# Design review: a minibinder for a Bacteroidota tetratricopeptide repeat protein

Target, a tetratricopeptide repeat protein from Bacteroidota: MKDELNGSLVMVIDRQNPGAAARIGLMGEINIDQNSAHVSFGDLHREIVDANDIRVLKDRSSLYRDLLSKTADIDLGDFKTLFKINMLQDRGDPASILEAYHLLQNNPSAINSATDILSDFQRATQPLHPEALKVFSR

Starting minibinder, 92 residues: SKLDRLRSIHARLVAVQERVVEADDATPEDVRKTAALIEELLREIEDEDDRAEILEARRRLRASGSEETVVRVKATLERIALEEIEALEAAQ

Co-folded model of the target and the binder:
């Protein structure tokens, strides 16, 4: 799972500055011991970011199933945002994944539904079998 | 086969949903396509609770062709179709 996430586009939300805009970056080396990862924001701007501030798009299949289970209660705008993100995940190319994160920047209310927090994801995978690492392939 | 027919129904439901979501609008043709897919799904789904949900979706669609109704009806139909597909795949 760590290796599958190296080179992934991620969203960074600074918990210590909640008014700051969410940033999109390219995640590099993950440091489990420090609960952090390297994130590049372009133009040689790189940071070491707390894993609790890093969000990764949910597995495509999991997002779709979650979306369908919430149909009666979900805001229409959030549904459309999440459905579009799921469509972009089907294409899977970097430009499509970047656009998916842009959709979340523009509709922050959908962020929690569309993403997992890296720290939570790492904690969940430490006691799990390799099958848990296939979530992103579904 | 039933599985092939359900996969076709699900794919066409998704295609109409993609069009509606991308256009931010539902047309009379989107409504007609959705209504036809409802009838196809009713021929495949045997579970009485699922059938009741499909019939309610049909009622809502007949009462309103709004974008919101089409989107929500489609999501319900997609869920039911997907669940049946997965059940049949697991039985293979």
């Amino acid at each position: 799972m760590k290796d599958e996430l190296n080179g992934s586009l991620v969203m960074v939300i600074d918990r210590q500055n909640p008014g700051a805009a969410a940033r999109i970056g390219l995640m590099g080396e993950i440091n489990i011991d420090q609960n952090s990862a390297h994130v590049s924001f372009g133009d040689l701007h790189r940071e070491i970011v707390d894993a609790n501030d890093i969000r990764v798009l949910k597995d495509r299949s999991s997002l779709y199933r979650d979306l369908l289970s919430k149909t009666a209660d979900i805001d229409l705008g959030d549904f459309k945002t999440l459905f579009k993100i799921n469509m972009l995940q089907d294409r899977g190319d970097p430009a499509s994944i970047l656009e998916a994160y842009h959709l979340l920047q523009n509709n922050p209310s959908a962020i929690n539904s569309a993403t997992d927090i890296l720290s939570d994801f790492q904690r969940a995978t430490q006691p799990l079998h390799p099958e848990a690492l296939k979530v992103f392939s579904r | 086969s039933k599985l092939d027919r359900l996969r076709s129904i699900h794919a066409r439901l998704v295609a109409v949903q993609e069009r509606v979501v991308e256009a931010d609008d539902a047309t009379p043709e989107d409504v007609r396509k959705t209504a036809a897919l409802i009838e196809e799904l009713l021929r495949e789904i045997e579970d009485e609770d699922d059938r009741a949900e499909i019939l309610e979706a049909r009622r809502r669609l007949r009462a309103s062709g709004s974008e919101e109704t089409v989107v929500r009806v489609k999501a319900t139909l997609e869920r039911i179709a997907l669940e049946e597909i997965e059940a049949l795949e697991a039985a293979q």

The site is mostly helical. Target residues Y64, L68, L76, F79, F83 and M87 provide a largely hydrophobic surface, R65, K80 and K84 add positive charge, and the backbone of T71 and I74 is available for hydrogen bonding. The binder meets this surface with helices 1 and 4 and its loop residue D24.

All structures and binding effects described here are computed predictions, not laboratory measurements. Each design is built on and compared with the template, meaning the best design so far.

## E18->I + R72->S + R79->F

Once E18->I + R72->S + R79->F is introduced, the binder is predicted to bind far more loosely. In helix 4, serine loses the hydrogen bonds that R72 makes to the backbone of target T71 and I74. The new isoleucine still contacts target F83 and M87, and the phenylalanine covers target L68 and S69. The missing backbone bonds are a plausible cause, though no mutation is isolated. The starting design remains the template.

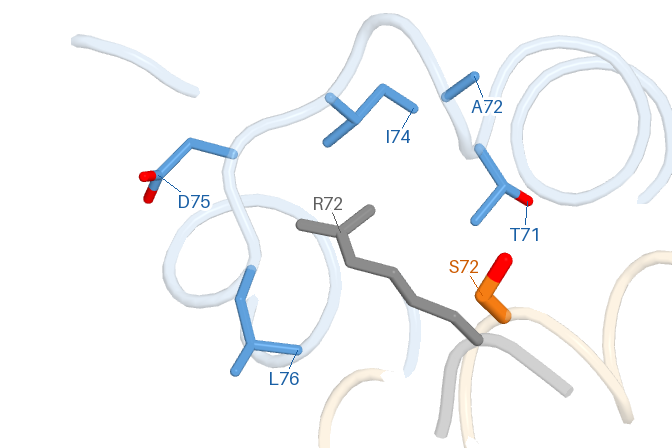
R72->S near target T71, A72 and I74, with the old side chain gray, the new one orange and target residues blue. In every panel, a dashed line is a polar contact in that particular model; the text goes by what most predictions agree on, which may be fewer bonds.

## E86->L

In terms of predicted binding, E86->L is neither a gain nor a loss. This helix 4 glutamate forms a salt bridge with target R65, which leucine only grazes. The bridge seems dispensable, perhaps because water competes well for exposed charges. The template keeps E86.

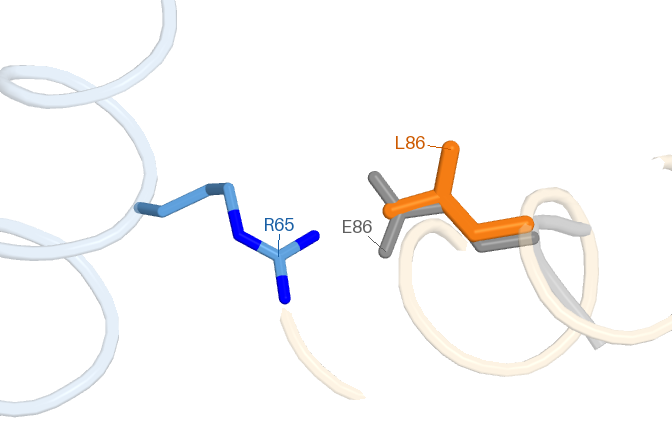
E86->L beside target R65.

## E22->D + A75->L + E86->K

The modelled effect of E22->D + A75->L + E86->K on binding is detrimental. The shorter aspartate scarcely reaches target M87, and lysine gives up the bridge to target R65. Leucine at binder position 75 keeps target F79 but loses T71, while binder R72 shifts a backbone hydrogen bond from target T71 to A72. Extra bulk may be reseating helix 4. None of these mutations is kept.

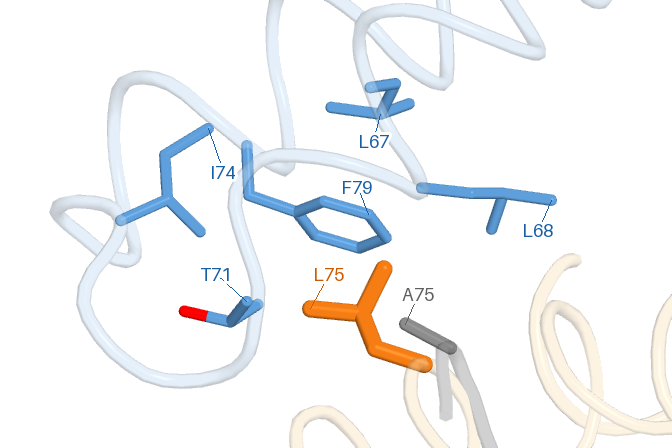
A75->L among target L68, T71, I74 and F79.

## V14->Y

With V14->Y in place, the binder is expected to bind as before. Valine in helix 1 only brushes target Y64 and F83, whereas tyrosine rests against both. Binder E18 loses its contact with F83, however, which may offset the added packing. The template is unchanged.

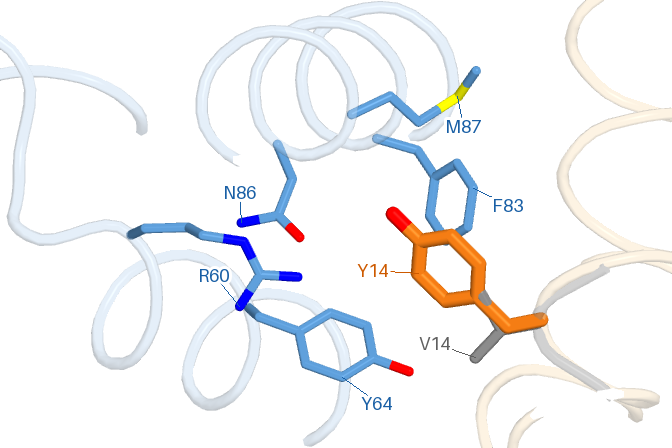
V14->Y near target Y64, F83 and M87.

## E78->M

For predicted binding, E78->M is an improvement over the template. The helix 4 glutamate hydrogen-bonds to target Y64 and lies against L68. Methionine gives up that bond and packs against target Y64, L68 and F83. A flexible nonpolar chain probably suits this patch better than a carboxylate, which is costly to strip of water. M78 is carried forward.

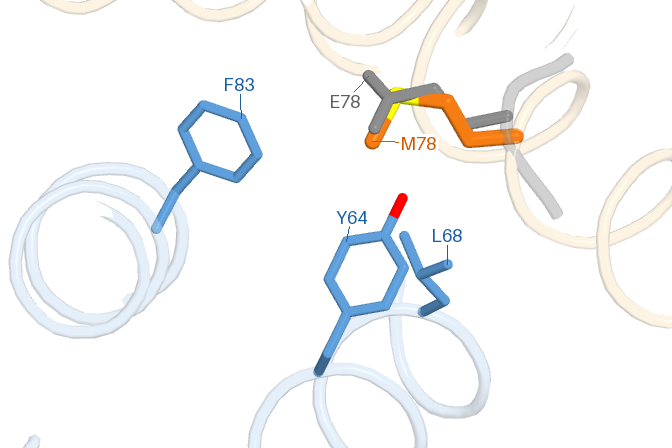
E78->M with target Y64, L68 and F83.

## V21->L

The computed effect of V21->L on binding is unfavorable. Valine in helix 1 nestles among target K80, F83 and K84, while leucine retains K80 and F83 but loses K84. Both side chains are hydrophobic, so shape is the likely difference. The template keeps V21.

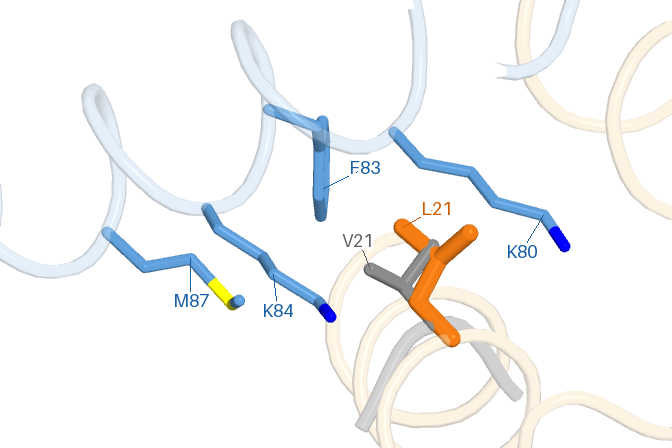
V21->L among target K80, F83 and K84.

## T76->Y + L82->Q + E86->Y

Once T76->Y + L82->Q + E86->Y is applied, the binder is predicted to hold the target more loosely. Along helix 4, tyrosine 76 gains packing against target T71, but glutamine largely lets go of target Y64, and tyrosine 86 finds no stable partner. Since removing the bridge to target R65 was tolerated earlier, the loss of leucine's nonpolar contact is a likelier explanation. The set is dropped.

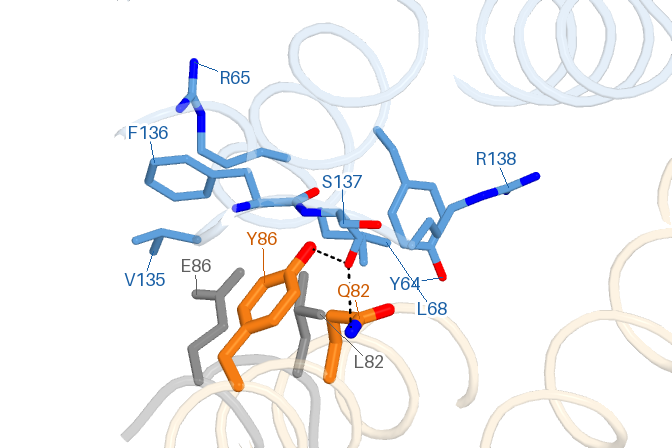
L82->Q + E86->Y near target Y64, R65 and L68.

## Q17->Y + R72->H + R79->W

In terms of modelled binding, Q17->Y + R72->H + R79->W is a large step backward. In the template, Q17 contacts target F83, R72 bonds to the target backbone, and R79 lies on target L68. The mutant cannot be placed reliably on the target, so there are no new contacts from which to explain the loss. The template stands.

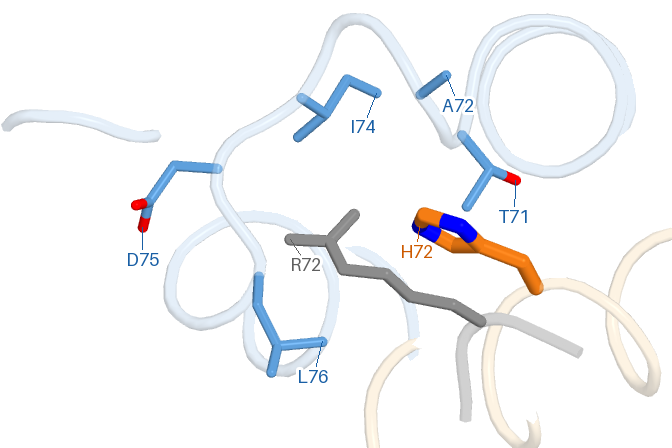
R72->H near target T71, A72 and I74.

## E68->L

The predicted effect of E68->L on binding is detrimental. Either side chain at this helix 4 position touches target L76, and binder E67 even gains a contact there, so the contacts do not explain the result. One possibility is that negative charge helps near the target's lysines. Binder E68 stays.

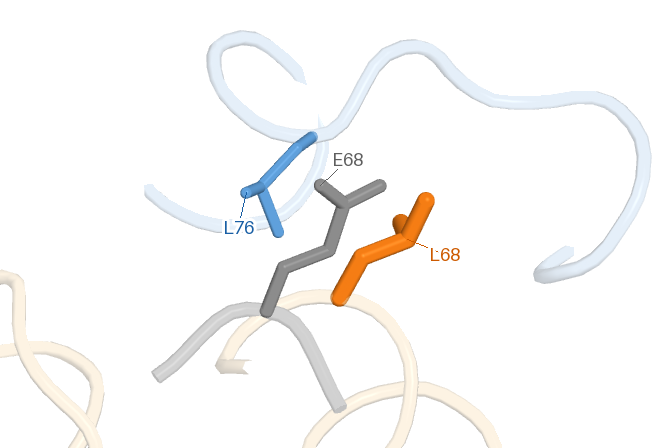
E68->L beside target L76.

## D24->M

With D24->M, the binder is expected to bind more loosely. The loop aspartate forms a salt bridge with target K80, whereas methionine only skims K80 and K84. This single mutation suggests that the target lysine needs a polar partner in the loop. The template keeps D24.

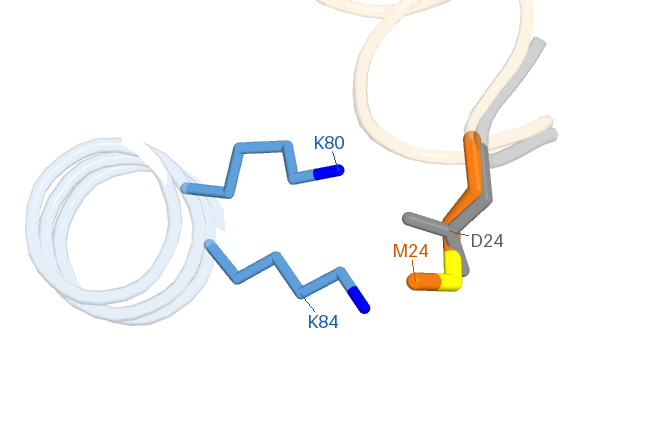
D24->M near target K80 and K84.

## S66->P

For computed binding, S66->P is a step back from the template. Neither residue makes a lasting target contact from this loop before helix 4, so the cause is unclear. Proline restricts the backbone and might disturb how the helix begins. Serine is retained.

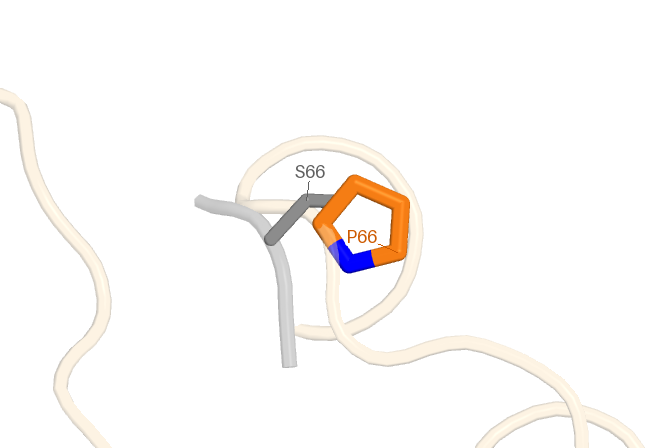
S66->P, with no target residue close enough to be drawn.

## V14->H + E18->R

The modelled effect of V14->H + E18->R on binding is favorable. In helix 1, histidine reaches target Y64, F83 and M87, where valine made only glancing contact. Arginine lies against target M87 as glutamate did, and binder R79 gains target S69. Fuller coverage may help, but tyrosine at 14 also added packing without benefit, so the change at 18 may matter too. Both mutations enter the template.

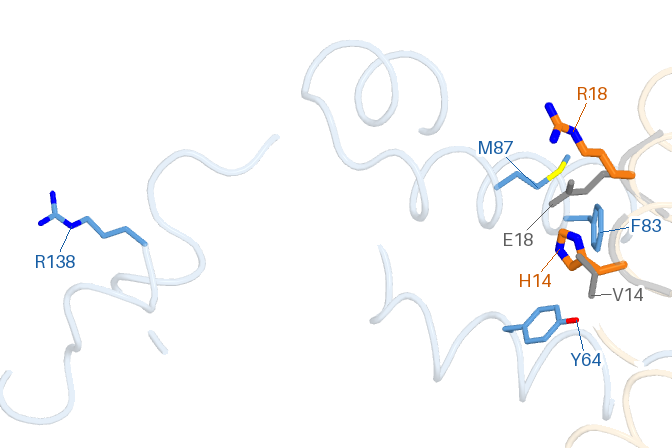
V14->H + E18->R with target Y64, F83 and M87.

## R18->K + V21->A + E67->A

Once R18->K + V21->A + E67->A is introduced, predicted binding is far looser. Lysine preserves the contact with target M87, although binder H14 loses it. Alanine 21 gives up valine's seat among target K80, F83 and K84, and alanine 67 removes helix 4's salt bridge to K80. Stripping both packing and charge pairing from one region probably explains the size of the loss. Nothing is carried forward.

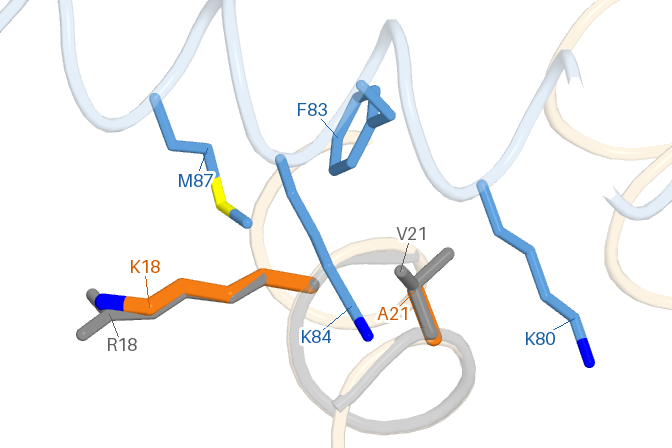
V21->A + R18->K near target K80, F83, K84 and M87.

## E22->M + V71->I

In terms of predicted binding, E22->M + V71->I is level with the template. Methionine in helix 1 settles against target K84 and M87, where glutamate hardly reached M87. Isoleucine in helix 4 adds target K80 to valine's contacts with L76 and F79. Meanwhile binder H14 loses target M87 and binder M78 loses target F83, so gains and losses may cancel. The template is unchanged.

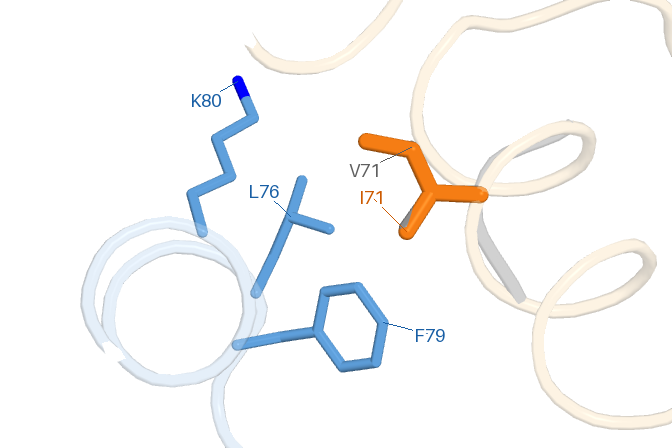
V71->I with target L76, F79 and K80.

## Q17->M + E22->M + K74->L

The computed effect of Q17->M + E22->M + K74->L on binding is favorable. Methionine 17 extends glutamine's contact with target F83 to F79, and methionine 22 again covers target K84 and M87. Position 74 in helix 4 has no persistent target contact before or after, and binder M78 loses target F83. A nonpolar chain against the phenylalanine rings is a reasonable explanation, although an indirect contribution from leucine is possible. All three join the template.

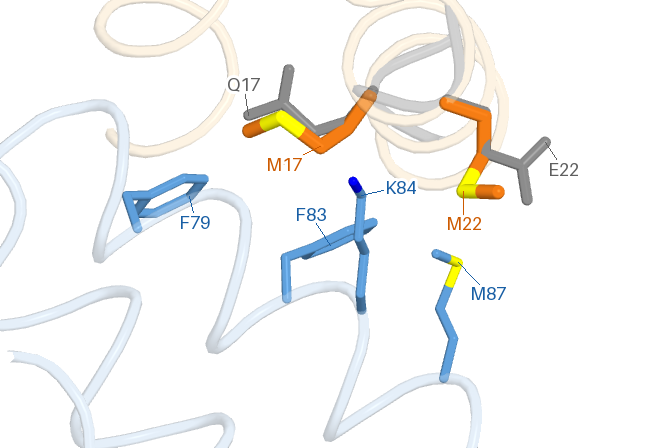
Q17->M + E22->M with target F79, F83, K84 and M87.

## R72->I + M78->K + L82->I

With R72->I + M78->K + L82->I, the binder is predicted to bind more loosely. Isoleucine 72 cannot reproduce arginine's hydrogen bonds to the target backbone. Lysine keeps methionine's contacts and hydrogen-bonds to target Y64, but returns a charge to that hydrophobic patch. Binder positions 82, 10 and 14 all lose their packing against Y64. Any of these changes could contribute, and the template stays as it is.

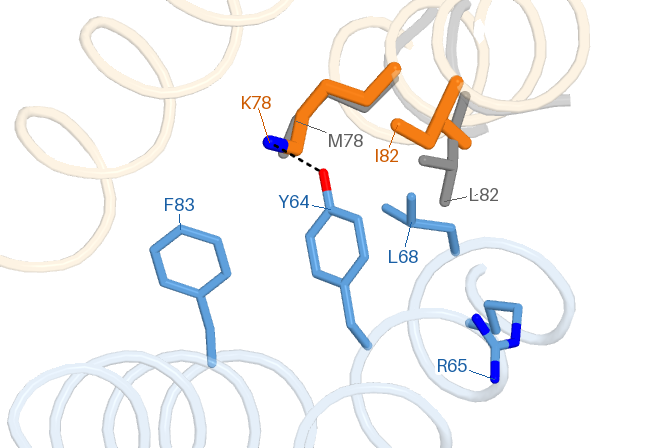
M78->K + L82->I near target Y64, R65 and L68.

## R18->M + D24->N + R79->F

For modelled binding, R18->M + D24->N + R79->F is neither better nor worse. Methionine maintains the contact with target M87, and asparagine replaces the salt bridge to target K80 with a hydrogen bond. Phenylalanine adds target R65 to the contacts with L68 and S69. Each substitute appears to preserve its predecessor's role, which also suggests that R79->F was not the main problem in the first design. The set is not adopted.

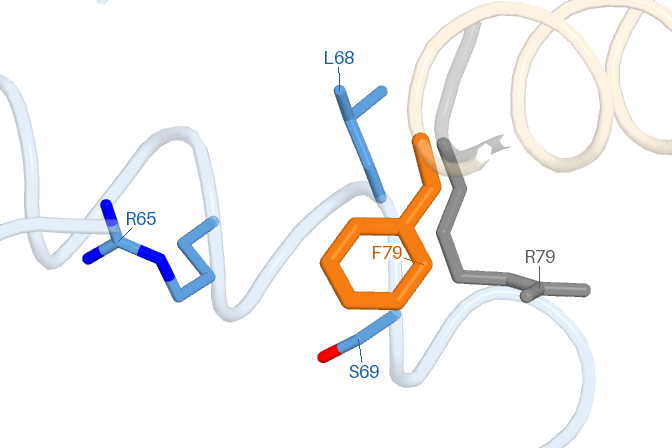
R79->F beside target R65, L68 and S69.

## H10->Y + D24->E + E67->Q

The predicted effect of H10->Y + D24->E + E67->Q on binding is detrimental. Tyrosine in helix 1 retains histidine's hydrogen bond and packing with target Y64, but binder M78 loses that residue. Glutamate 24 no longer engages target K80, and glutamine 67 offers it a hydrogen bond in place of a salt bridge. Weaker pairing with K80 is a plausible cause, though the larger ring at 10 may contribute. The template is retained.

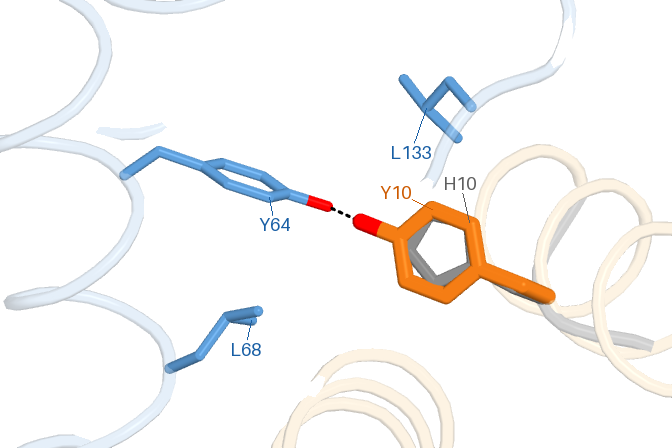
H10->Y near target Y64, L68 and L133, with the old binder laid onto the new pose.

## H14->Y + L37->A + A87->E

Once H14->Y + L37->A + A87->E is applied, the binder is expected to bind much as before. Tyrosine keeps target Y64 and F83 and trades packing against M87 for a hydrogen bond to target D90, possibly an even exchange. Binder positions 37 in helix 2 and 87 in helix 4 form no stable target contact in either design. The template is unchanged.

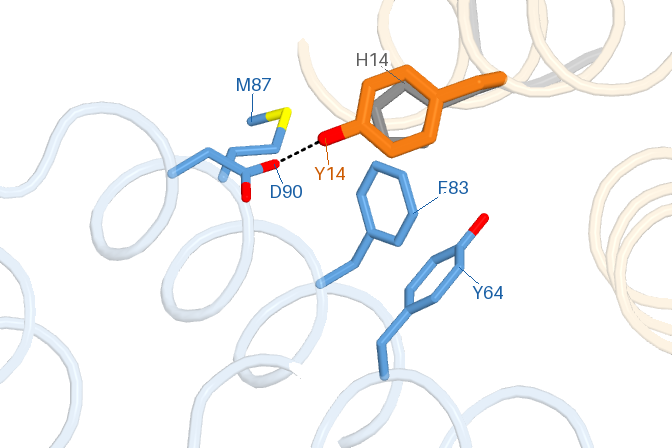
H14->Y with target Y64, F83, M87 and D90.

## The resulting design

The best design carries V14->H + Q17->M + E18->R + E22->M + K74->L + E78->M. It is predicted to bind far better than the start, and its interface is modelled with confidence.

Final sequence: SKLDRLRSIHARLHAVMRRVVMADDATPEDVRKTAALIEELLREIEDEDDRAEILEARRRLRASGSEETVVRVLATLMRIALEEIEALEAAQ

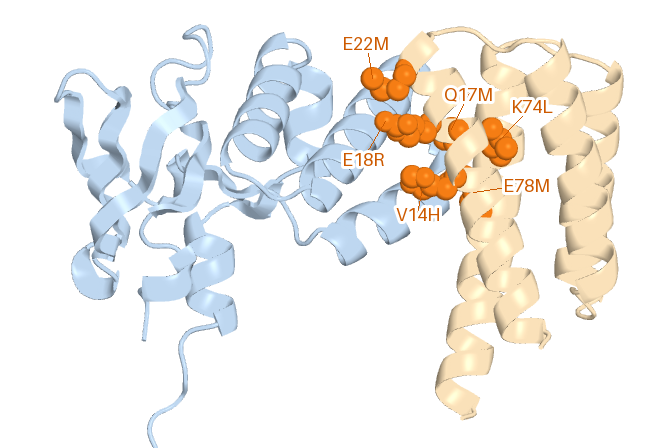
The final complex, with the target pale blue, the binder pale orange and side chains that differ from the start as orange spheres.

## What this target wants from a binder

The predictions favor nonpolar coverage of target Y64, L68, F79, F83 and M87 by helices 1 and 4. The clearest case is methionine at binder position 78, the only gain traced to a single mutation. Binder H14 with R18, and M17 with M22 and L74, are supported as groups. Position 14 also accommodates tyrosine, and position 18 appears to accept methionine.

Around that patch, the predictions favor keeping polar partners. Target K80 pairs with binder D24 and E67, and asparagine seems tolerable at 24. Binder R72 bonds to the backbone of target T71 and I74, and every design replacing it fares worse, though always alongside other mutations. The salt bridge from binder E86 appears optional.

Fit seems to matter more than added hydrophobic bulk. The predictions favor valine at binder position 21 and, less directly, alanine at 75 and leucine at 82. They argue against leucine at 21 or 68, methionine at 24, proline at 66 and a charged side chain at 78.